# Nanobody substitutions against the mRNA interferase RelE/StbE

Target, RelE/StbE from Bacillota: MDKVYNVYWSQTALDELAGILAYPPEVKERIYLESFKRLSYTPTLTAKRIRFGKLEGYWARLGLYQVILVFEVDEDKSVIWIDGIKHKRENVYWKK

Starting nanobody, numbered sequentially along the chain: EVQLVESGGGLVQAGGSLRLSCVASGINSSLKLMAWYRQPPGNERDWVATIGSGRIQYADSVKGRFTVSRDNAKNTLYLQMNSLEPEDTATYYCWDILRNIWGQGTLVTVSS

A model of the two together, with the target as the first chain:
């Protein structure tokens, strides 16, 4: 088993989760809980680096229910901060 | 309509303890994904702790000193605060993240 990361949600990411108007509370809860499973092990395996915008250099990864999780990795502390979440249709992080 | 009301704040000496309560009322007011935040005087609101189904996370600054718990029968979220420091002085808020509803806050003042 590779390195295990402690996963945290920033205030910004929690605000964005709370603001997903299309999803009922039960769906938001599943997204939240699954983020820990998805990011605790090999967090960047299926992620992409964000190439432009104010979050340039961060990672983006598909989560449950068509959301995109935006996060940063602190390898020295084995910590993941989820800094944003958007529905896939609202994703502007790598739009061309 | 769901409402959150915090209580239990007050003045306490450094090293002391307080227990905050957040009571949820209204139709379907289950406490599934909740958080405690605090806003020190003149500062931004800071994350304290998050409790979800089966998972609790704490900010580093409070880990080991604060404990979140939930009483579903009373629709009440608790924050047990031990070993309080002057830096813990703030208005404490509970937040129902899934419903995006905040309480009005309860003031905690820790004197040196």
């Amino acid at each position: 088993m590779d390195k295990v990361y402690n996963v945290y949600w920033s205030q910004t990411a929690l605000d964005e989760l709370a603001g997903i108007l299309a999803y009922p509370p039960e769906v938001k809860e599943r997204i939240y809980l699954e983020s820990f499973k998805r990011l605790s092990y090999t967090p960047t395996l299926t992620a992409k680096r964000i190439r432009f915008g104010k979050l340039e250099g961060y990672w983006a990864r598909l989560g449950l229910y068509q959301v995109i999780l935006v996060f940063e990795v602190d390898e020295d502390k084995s910590v993941i901060w989820i800094d944003g979440i958007k529905h896939k249709r609202e994703n502007v992080y790598w739009k061309k | 309509e769901v409402q959150l009301v915090e209580s239990g704040g007050g003045l306490v000496q450094a090293g002391g303890s307080l227990r905050l309560s957040c009571v949820a009322s209204g139709i379907n007011s289950s406490l599934k994904l909740m958080a405690w935040y605090r806003q020190p005087p003149g500062n931004e609101r800071d994350w304290v702790a998050t409790i979800g189904s089966g998972r609790i996370q704490y900010a580093d600054s409070v880990k080991g000193r604060f404990t979140v718990s939930r009483d579903n029968a009373k629709n009440t979220l608790y924050l047990q605060m031990n070993s309080l420091e002057p830096e813990d002085t703030a208005t404490y808020y509970c937040w129902d993240i899934l419903r995006n509803i905040w309480g009005q806050g309860t003031l905690v003042t820790v004197s040196s």

All structures here, and all verdicts on binding, are computed rather than measured.

## Design 1: S53I/I97V

The starting nanobody is the first parent, and its placement on the target is uncertain. What happens when its CDR2 Ser53 becomes Ile and its CDR3 Ile97 becomes Val?

Result: The design ranks lower. Its placement is also uncertain, so contacts offer no explanation.

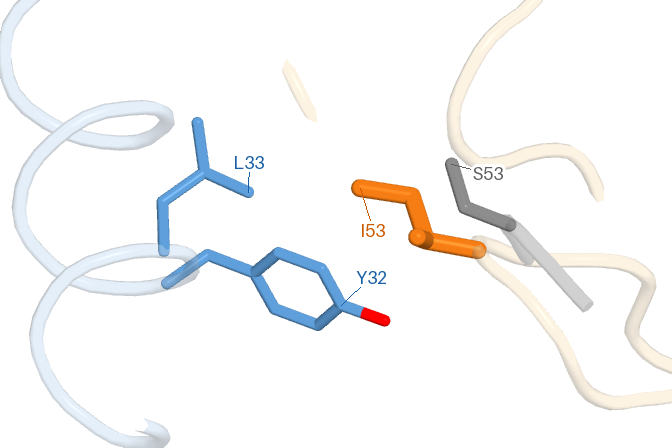
S53I near target Tyr32 and Leu33, with the old side chain gray, the new one orange and target residues blue. Throughout, dashed lines are the polar contacts of just the one model drawn; the text counts only contacts that most of the models share.

## Design 2: L33Y

Binder Leu33, in CDR1, has no established partner in this parent. How does a larger, aromatic Tyr fare?

Result: Predicted binding is weaker. The nanobody still finds no reliable position, leaving the cause open.

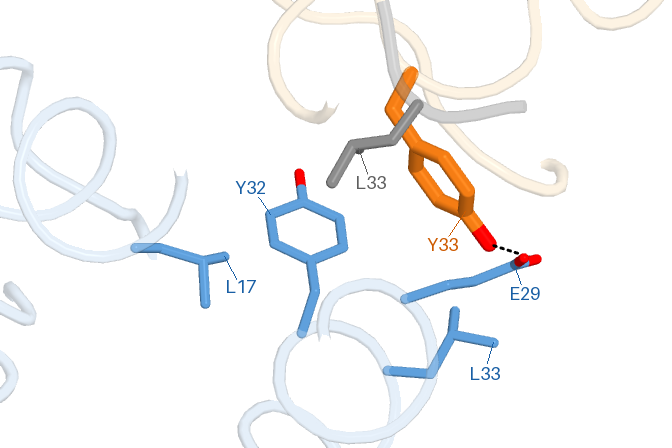
L33Y with target Leu17, Glu29, Tyr32 and Leu33.

## Design 3: S53D/I97V

Binder Ser53 and Ile97 likewise have no known contacts. What does an acidic Asp53 do alongside Val97?

Result: The modelled interface improves, and this becomes the parent. Asp53 rests against target Leu33, and Val97 makes a hydrophobic contact with target Leu14. Design 1 also carries Val97, so the comparison favors Asp over Ile at position 53, while Val97's own contribution remains unknown.

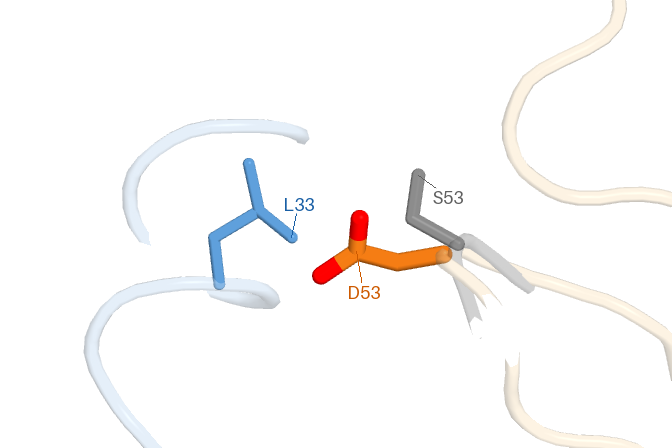
S53D beside target Leu33.

## Design 4: S30T/G54E

Neither Ser30 in CDR1 nor Gly54 in CDR2 touches the target consistently. What follows from substituting Thr and Glu?

Result: This design ranks higher and is the new parent. Thr30 makes no lasting contact, but Glu54 lies against target Phe36. Binder Arg55 gains target Tyr8, and binder Gln57 hydrogen-bonds to the backbone of target Trp9, while Asp53 leaves target Leu33. CDR2 appears better seated, though this design alone cannot credit either substitution.

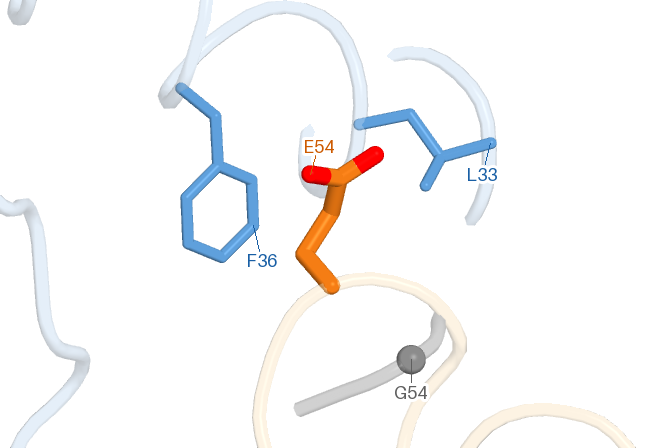
G54E with target Leu33 and Phe36.

## Design 5: E54F/N100F

Binder Glu54 contacts target Phe36, and Asn100 in CDR3 contacts target Ala18. What if both become Phe?

Result: The design ranks far lower and loses its defined binding position. Either ring may be too bulky, or a polar group may be missed.

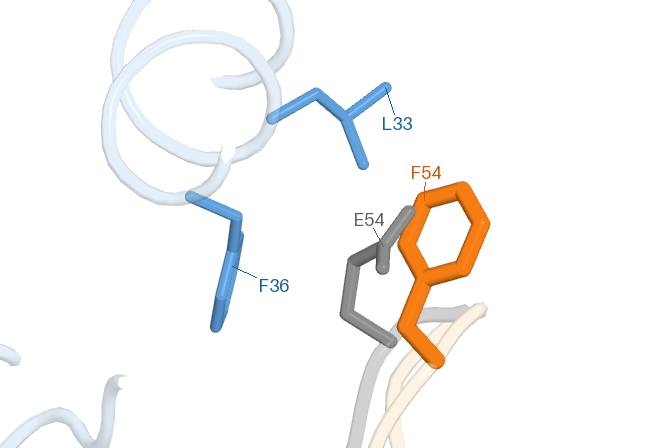
E54F with target Leu33 and Phe36.

## Design 6: L33Y/L98P

Binder Leu33 meets target Tyr32, while Leu98 in CDR3 nestles among target Pro25, Lys28 and Glu29. How do Tyr and Pro compare?

Result: Predicted binding is much weaker, with no dependable docking. Pro may distort CDR3, and Tyr33, already unfavorable in design 2, may crowd the interface.

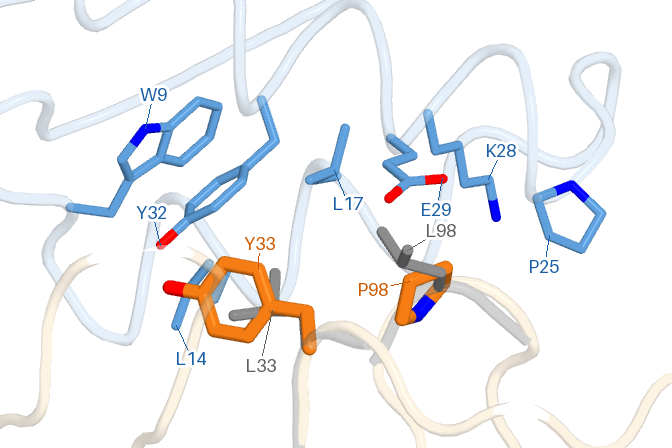
L33Y/L98P with target residues including Pro25, Lys28, Glu29 and Tyr32.

## Design 7: L33T/R55N

Besides Leu33's contact with target Tyr32, binder Arg55 hydrogen-bonds to the backbone of target Val7 and lies along target Tyr8 and Phe36. What do the smaller, polar Thr and Asn bring?

Result: The modelled interface deteriorates sharply, and placement becomes uncertain. Shorter side chains probably cover these aromatic residues poorly, but the two effects cannot be separated.

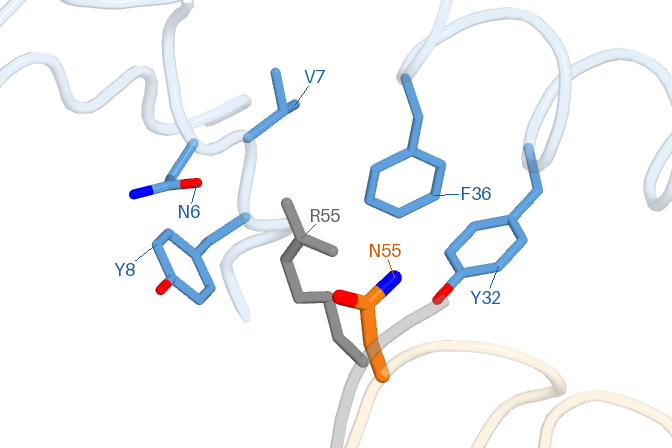
R55N with target residues including Val7, Tyr8 and Phe36.

## Design 8: L98G

Binder Leu98 touches target Pro25, Lys28 and Glu29. What is the effect of removing its side chain?

Result: The design ranks lower. The nanobody shifts, and Gly98 forms a backbone hydrogen bond to target Lys28. Other contacts appear, but binder Lys32 loses its salt bridge to target Glu29, and binder Trp47 and Glu54 leave target Gln11 and Phe36, respectively. The new hydrogen bonds apparently cannot replace Leu's nonpolar packing.

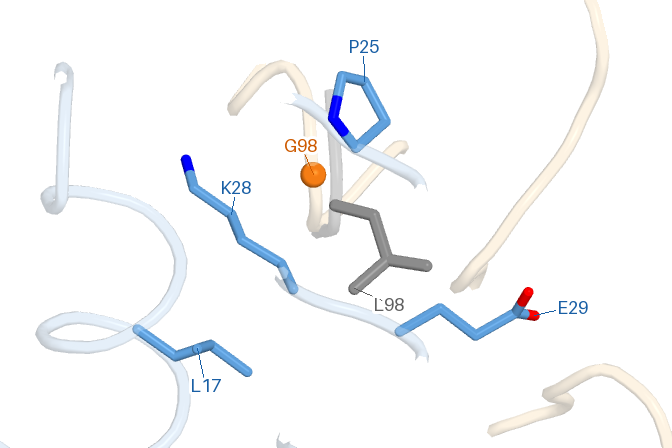
L98G with target Leu17, Pro25, Lys28 and Glu29.

## Design 9: R99M

Arg99 in CDR3 leans on target Pro25. How does Met, also long but uncharged, perform?

Result: Predicted binding is far weaker. Met99 still reaches Pro25, yet binder Glu54 and Arg55 lose target Phe36 and Tyr8, respectively. Even relief of a like-charge approach between binder Asp53 and target Glu29 does not compensate. Arg's charged tip may matter, but the local contacts do not show how.

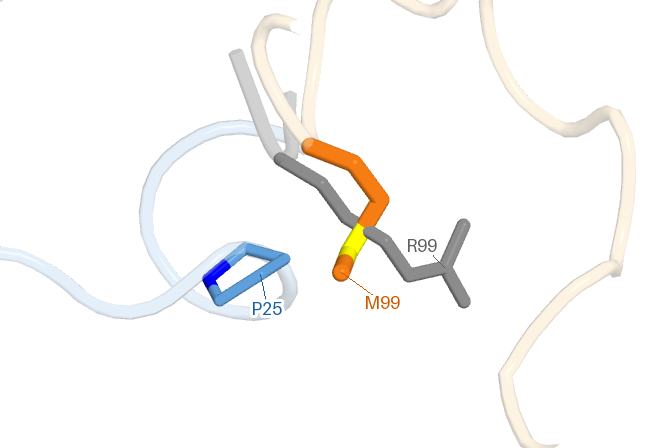
R99M beside target Pro25.

## Design 10: E54F/L98Q

Binder Glu54 adjoins target Phe36, and Leu98 adjoins target Pro25, Lys28 and Glu29. What comes of making the first aromatic and the second polar?

Result: The ranking falls steeply, and the model no longer settles on a position. Gln may suit Leu's nonpolar contacts poorly. Phe54 is also present in design 5, which makes it suspect, though it is never tested alone.

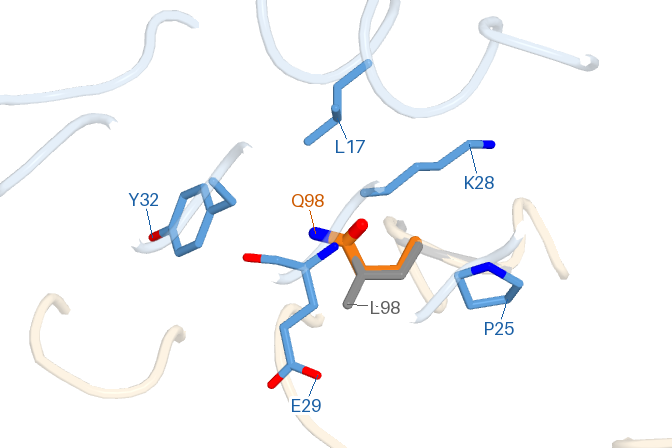
L98Q with target residues including Leu17, Pro25, Lys28 and Glu29.

## Design 11: R99P/N100E

Binder Arg99 touches target Pro25, and Asn100 touches target Ala18. What happens with Pro and Glu in their places?

Result: The modelled interface deteriorates greatly, leaving no trustworthy placement. Pro restricts the backbone, and the pair turns a positive stretch of CDR3 negative; either could be responsible.

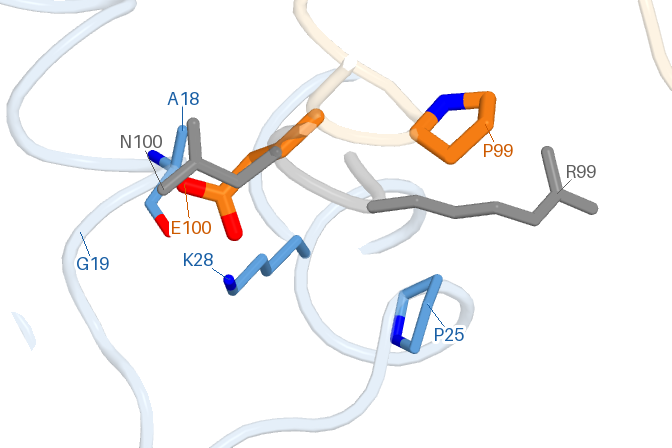
R99P/N100E with target Ala18, Gly19, Pro25 and Lys28.

## Design 12: L98M/R99N

Binder Leu98 and Arg99 both contact target Pro25, with Leu98 also reaching target Lys28 and Glu29. How do Met and Asn fare?

Result: This design ranks far lower. Met98 contacts target Leu17, Pro25 and Lys28, but Asn99 has no consistent partner. The nanobody shifts, moving its Trp47 from target Gln11 to Tyr8 and Trp81 and losing the Lys32 salt bridge and Glu54's contact. Given design 9, losing Arg99 is a plausible cause, though Met98 may contribute.

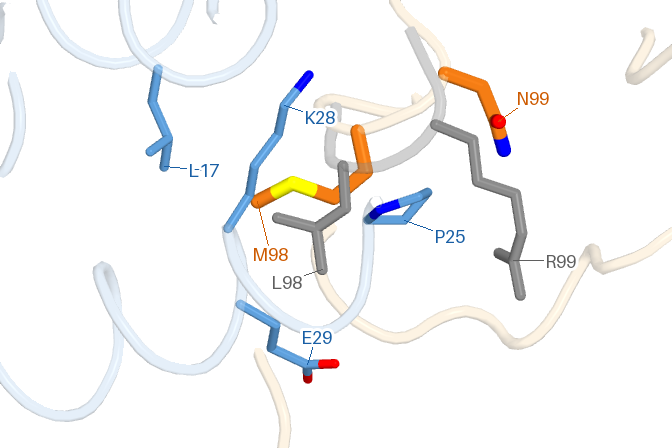
L98M/R99N with target Leu17, Pro25, Lys28 and Glu29.

## Design 13: L33V/N100T

Binder Leu33 sits against target Tyr32, and Asn100 against target Ala18. What do the beta-branched Val and Thr change?

Result: Predicted binding is much weaker, and the docking becomes unreliable. Val may be too short to pack as Leu does, but Thr100 could share the responsibility.

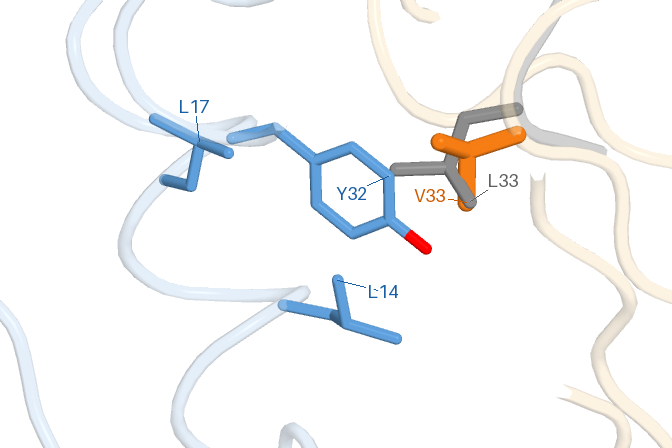
L33V with target Leu14, Leu17 and Tyr32.

## Design 14: T30S

Binder Thr30 has no steady partner on the target. What happens when it reverts to Ser?

Result: The design ranks far lower, and its placement is uncertain. Thr30 therefore matters in this parent, and Glu54 alone does not account for design 4's gain. Contacts do not explain this; Thr may help shape CDR1.

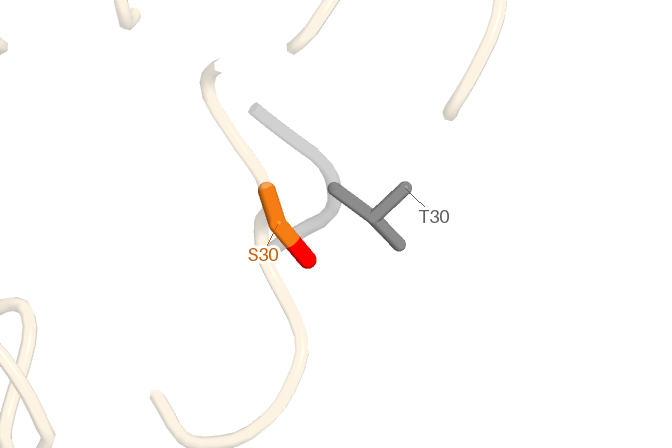
T30S, with no target residue close enough to be drawn.

## Design 15: W95S

Trp95, at the base of CDR3, covers target Asp15 and Ala18. How does the small, polar Ser compare?

Result: The modelled interface deteriorates severely, with no clear binding position. Removing the broad indole ring probably leaves a gap against this target helix.

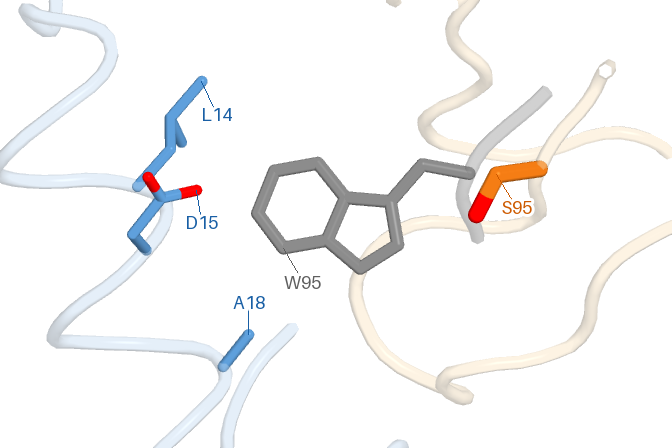
W95S with target Leu14, Asp15 and Ala18.

## Design 16: T50Y/R55W

In CDR2, Thr50 touches target Leu14, while Arg55 engages the target's Val7 backbone, Tyr8 and Phe36. What is the effect of two large aromatics?

Result: Predicted binding is far weaker, and the nanobody cannot be placed reliably. Tyr may overfill the space beside Leu14, or Trp may fail to reproduce Arg's flexible reach and hydrogen bond.

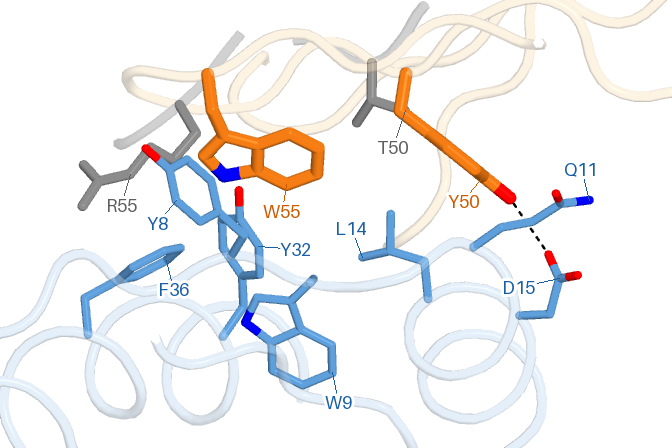
T50Y/R55W with target residues including Tyr8, Leu14 and Phe36.

## Design 17: G52L

Gly52 in CDR2 only grazes target Tyr32. What does adding a Leu side chain do?

Result: The modelled interface improves, making this the parent. Leu52 fits against target Glu29, Tyr32 and Leu33, probably filling space that Gly leaves empty. The nanobody shifts: its Arg55 gains target Leu33, and its Trp47 trades target Gln11 for Tyr8 and Trp81. Target Glu29 loses both its salt bridge with binder Lys32 and its like-charge approach to binder Asp53. Design 12 shows the same Trp47 move, so the new Leu packing is the likelier source of the gain.

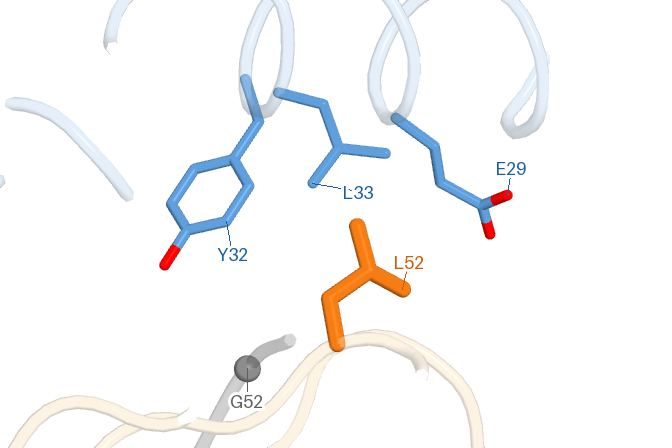
G52L with target Glu29, Tyr32 and Leu33.

## Design 18: Y58F

Tyr58 in CDR2 just brushes target Tyr8. What happens without its hydroxyl group?

Result: Predicted binding is essentially unchanged, and the parent is kept. Phe58 makes the same marginal contact, suggesting that the hydroxyl adds little.

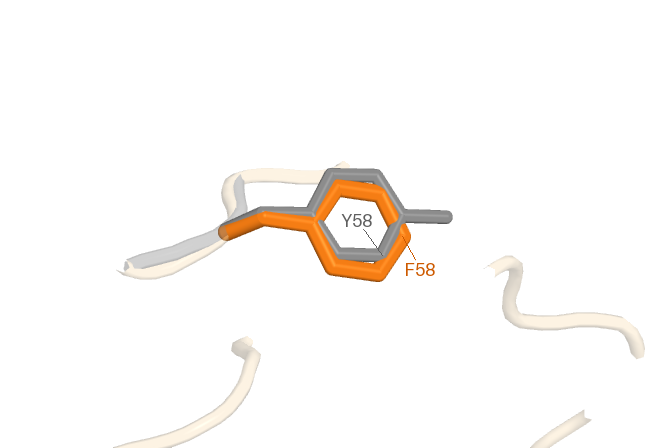
Y58F, with no target residue near enough to be drawn.

## Design 19: Y58W/N100D

Binder Tyr58 and Asn100 lightly touch target Tyr8 and Asp15, respectively. How do Trp and Asp compare?

Result: The design ranks lower. Trp58 still only skims Tyr8, while Asp100 brings a negative charge close to target Asp15. Repulsion is a likely cause, although Trp58 is not tested separately.

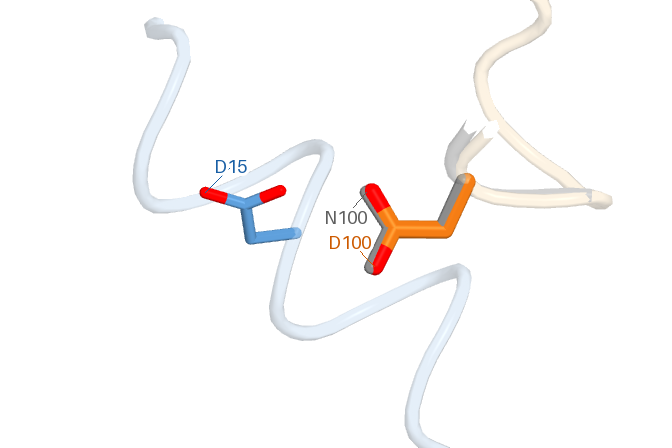
N100D beside target Asp15.

## The resulting nanobody

Design 17, carrying S30T/G52L/S53D/G54E/I97V, is the best overall. It ranks far higher than the start, and its interface is predicted with confidence.

Its sequence: EVQLVESGGGLVQAGGSLRLSCVASGINSTLKLMAWYRQPPGNERDWVATILDERIQYADSVKGRFTVSRDNAKNTLYLQMNSLEPEDTATYYCWDVLRNIWGQGTLVTVSS

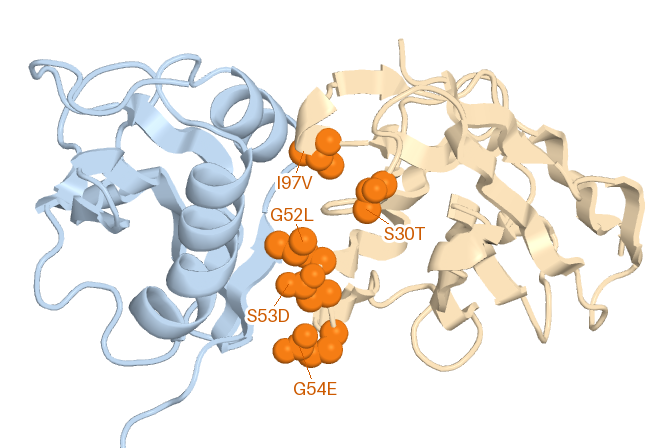
The whole final complex, with the target pale blue, the binder pale orange and side chains that differ from the start as orange spheres.

## What the predictions favor

The predictions favor nonpolar packing along the target's helices. Binder Leu52 covers target Glu29, Tyr32 and Leu33, and binder Leu33 also meets Tyr32. In CDR3, a large aromatic Trp95 spans target Gln11, Leu14 and Asp15, a compact Val97 touches Leu14, and Leu98 bridges target Leu17 and Ala18 to Pro25, Lys28 and Glu29.

Long polar side chains suit the neighboring patch: binder Arg55 lies on target Leu33 and Phe36, while binder Gln57 contacts target Tyr8 and Phe36 and hydrogen-bonds to the Val7 backbone. Framework aromatics complete the interface, with Trp47 against target Tyr8 and Trp81, and Tyr37 and Trp102 against target Gln11.

In the binder, the predictions also favor keeping Thr30 and Arg99, for reasons the contacts leave unclear, and Asp over Ile at 53. Position 58 accepts Tyr or Phe, and the Lys32 salt bridge appears dispensable. They disfavor stripping the side chains from Trp95 or Leu98 and putting Tyr at 33. On the less certain evidence of paired substitutions, they also argue against smaller residues at 33, Pro in CDR3, aromatics at 50, 54 or 55, and an acidic residue at 100, near target Asp15.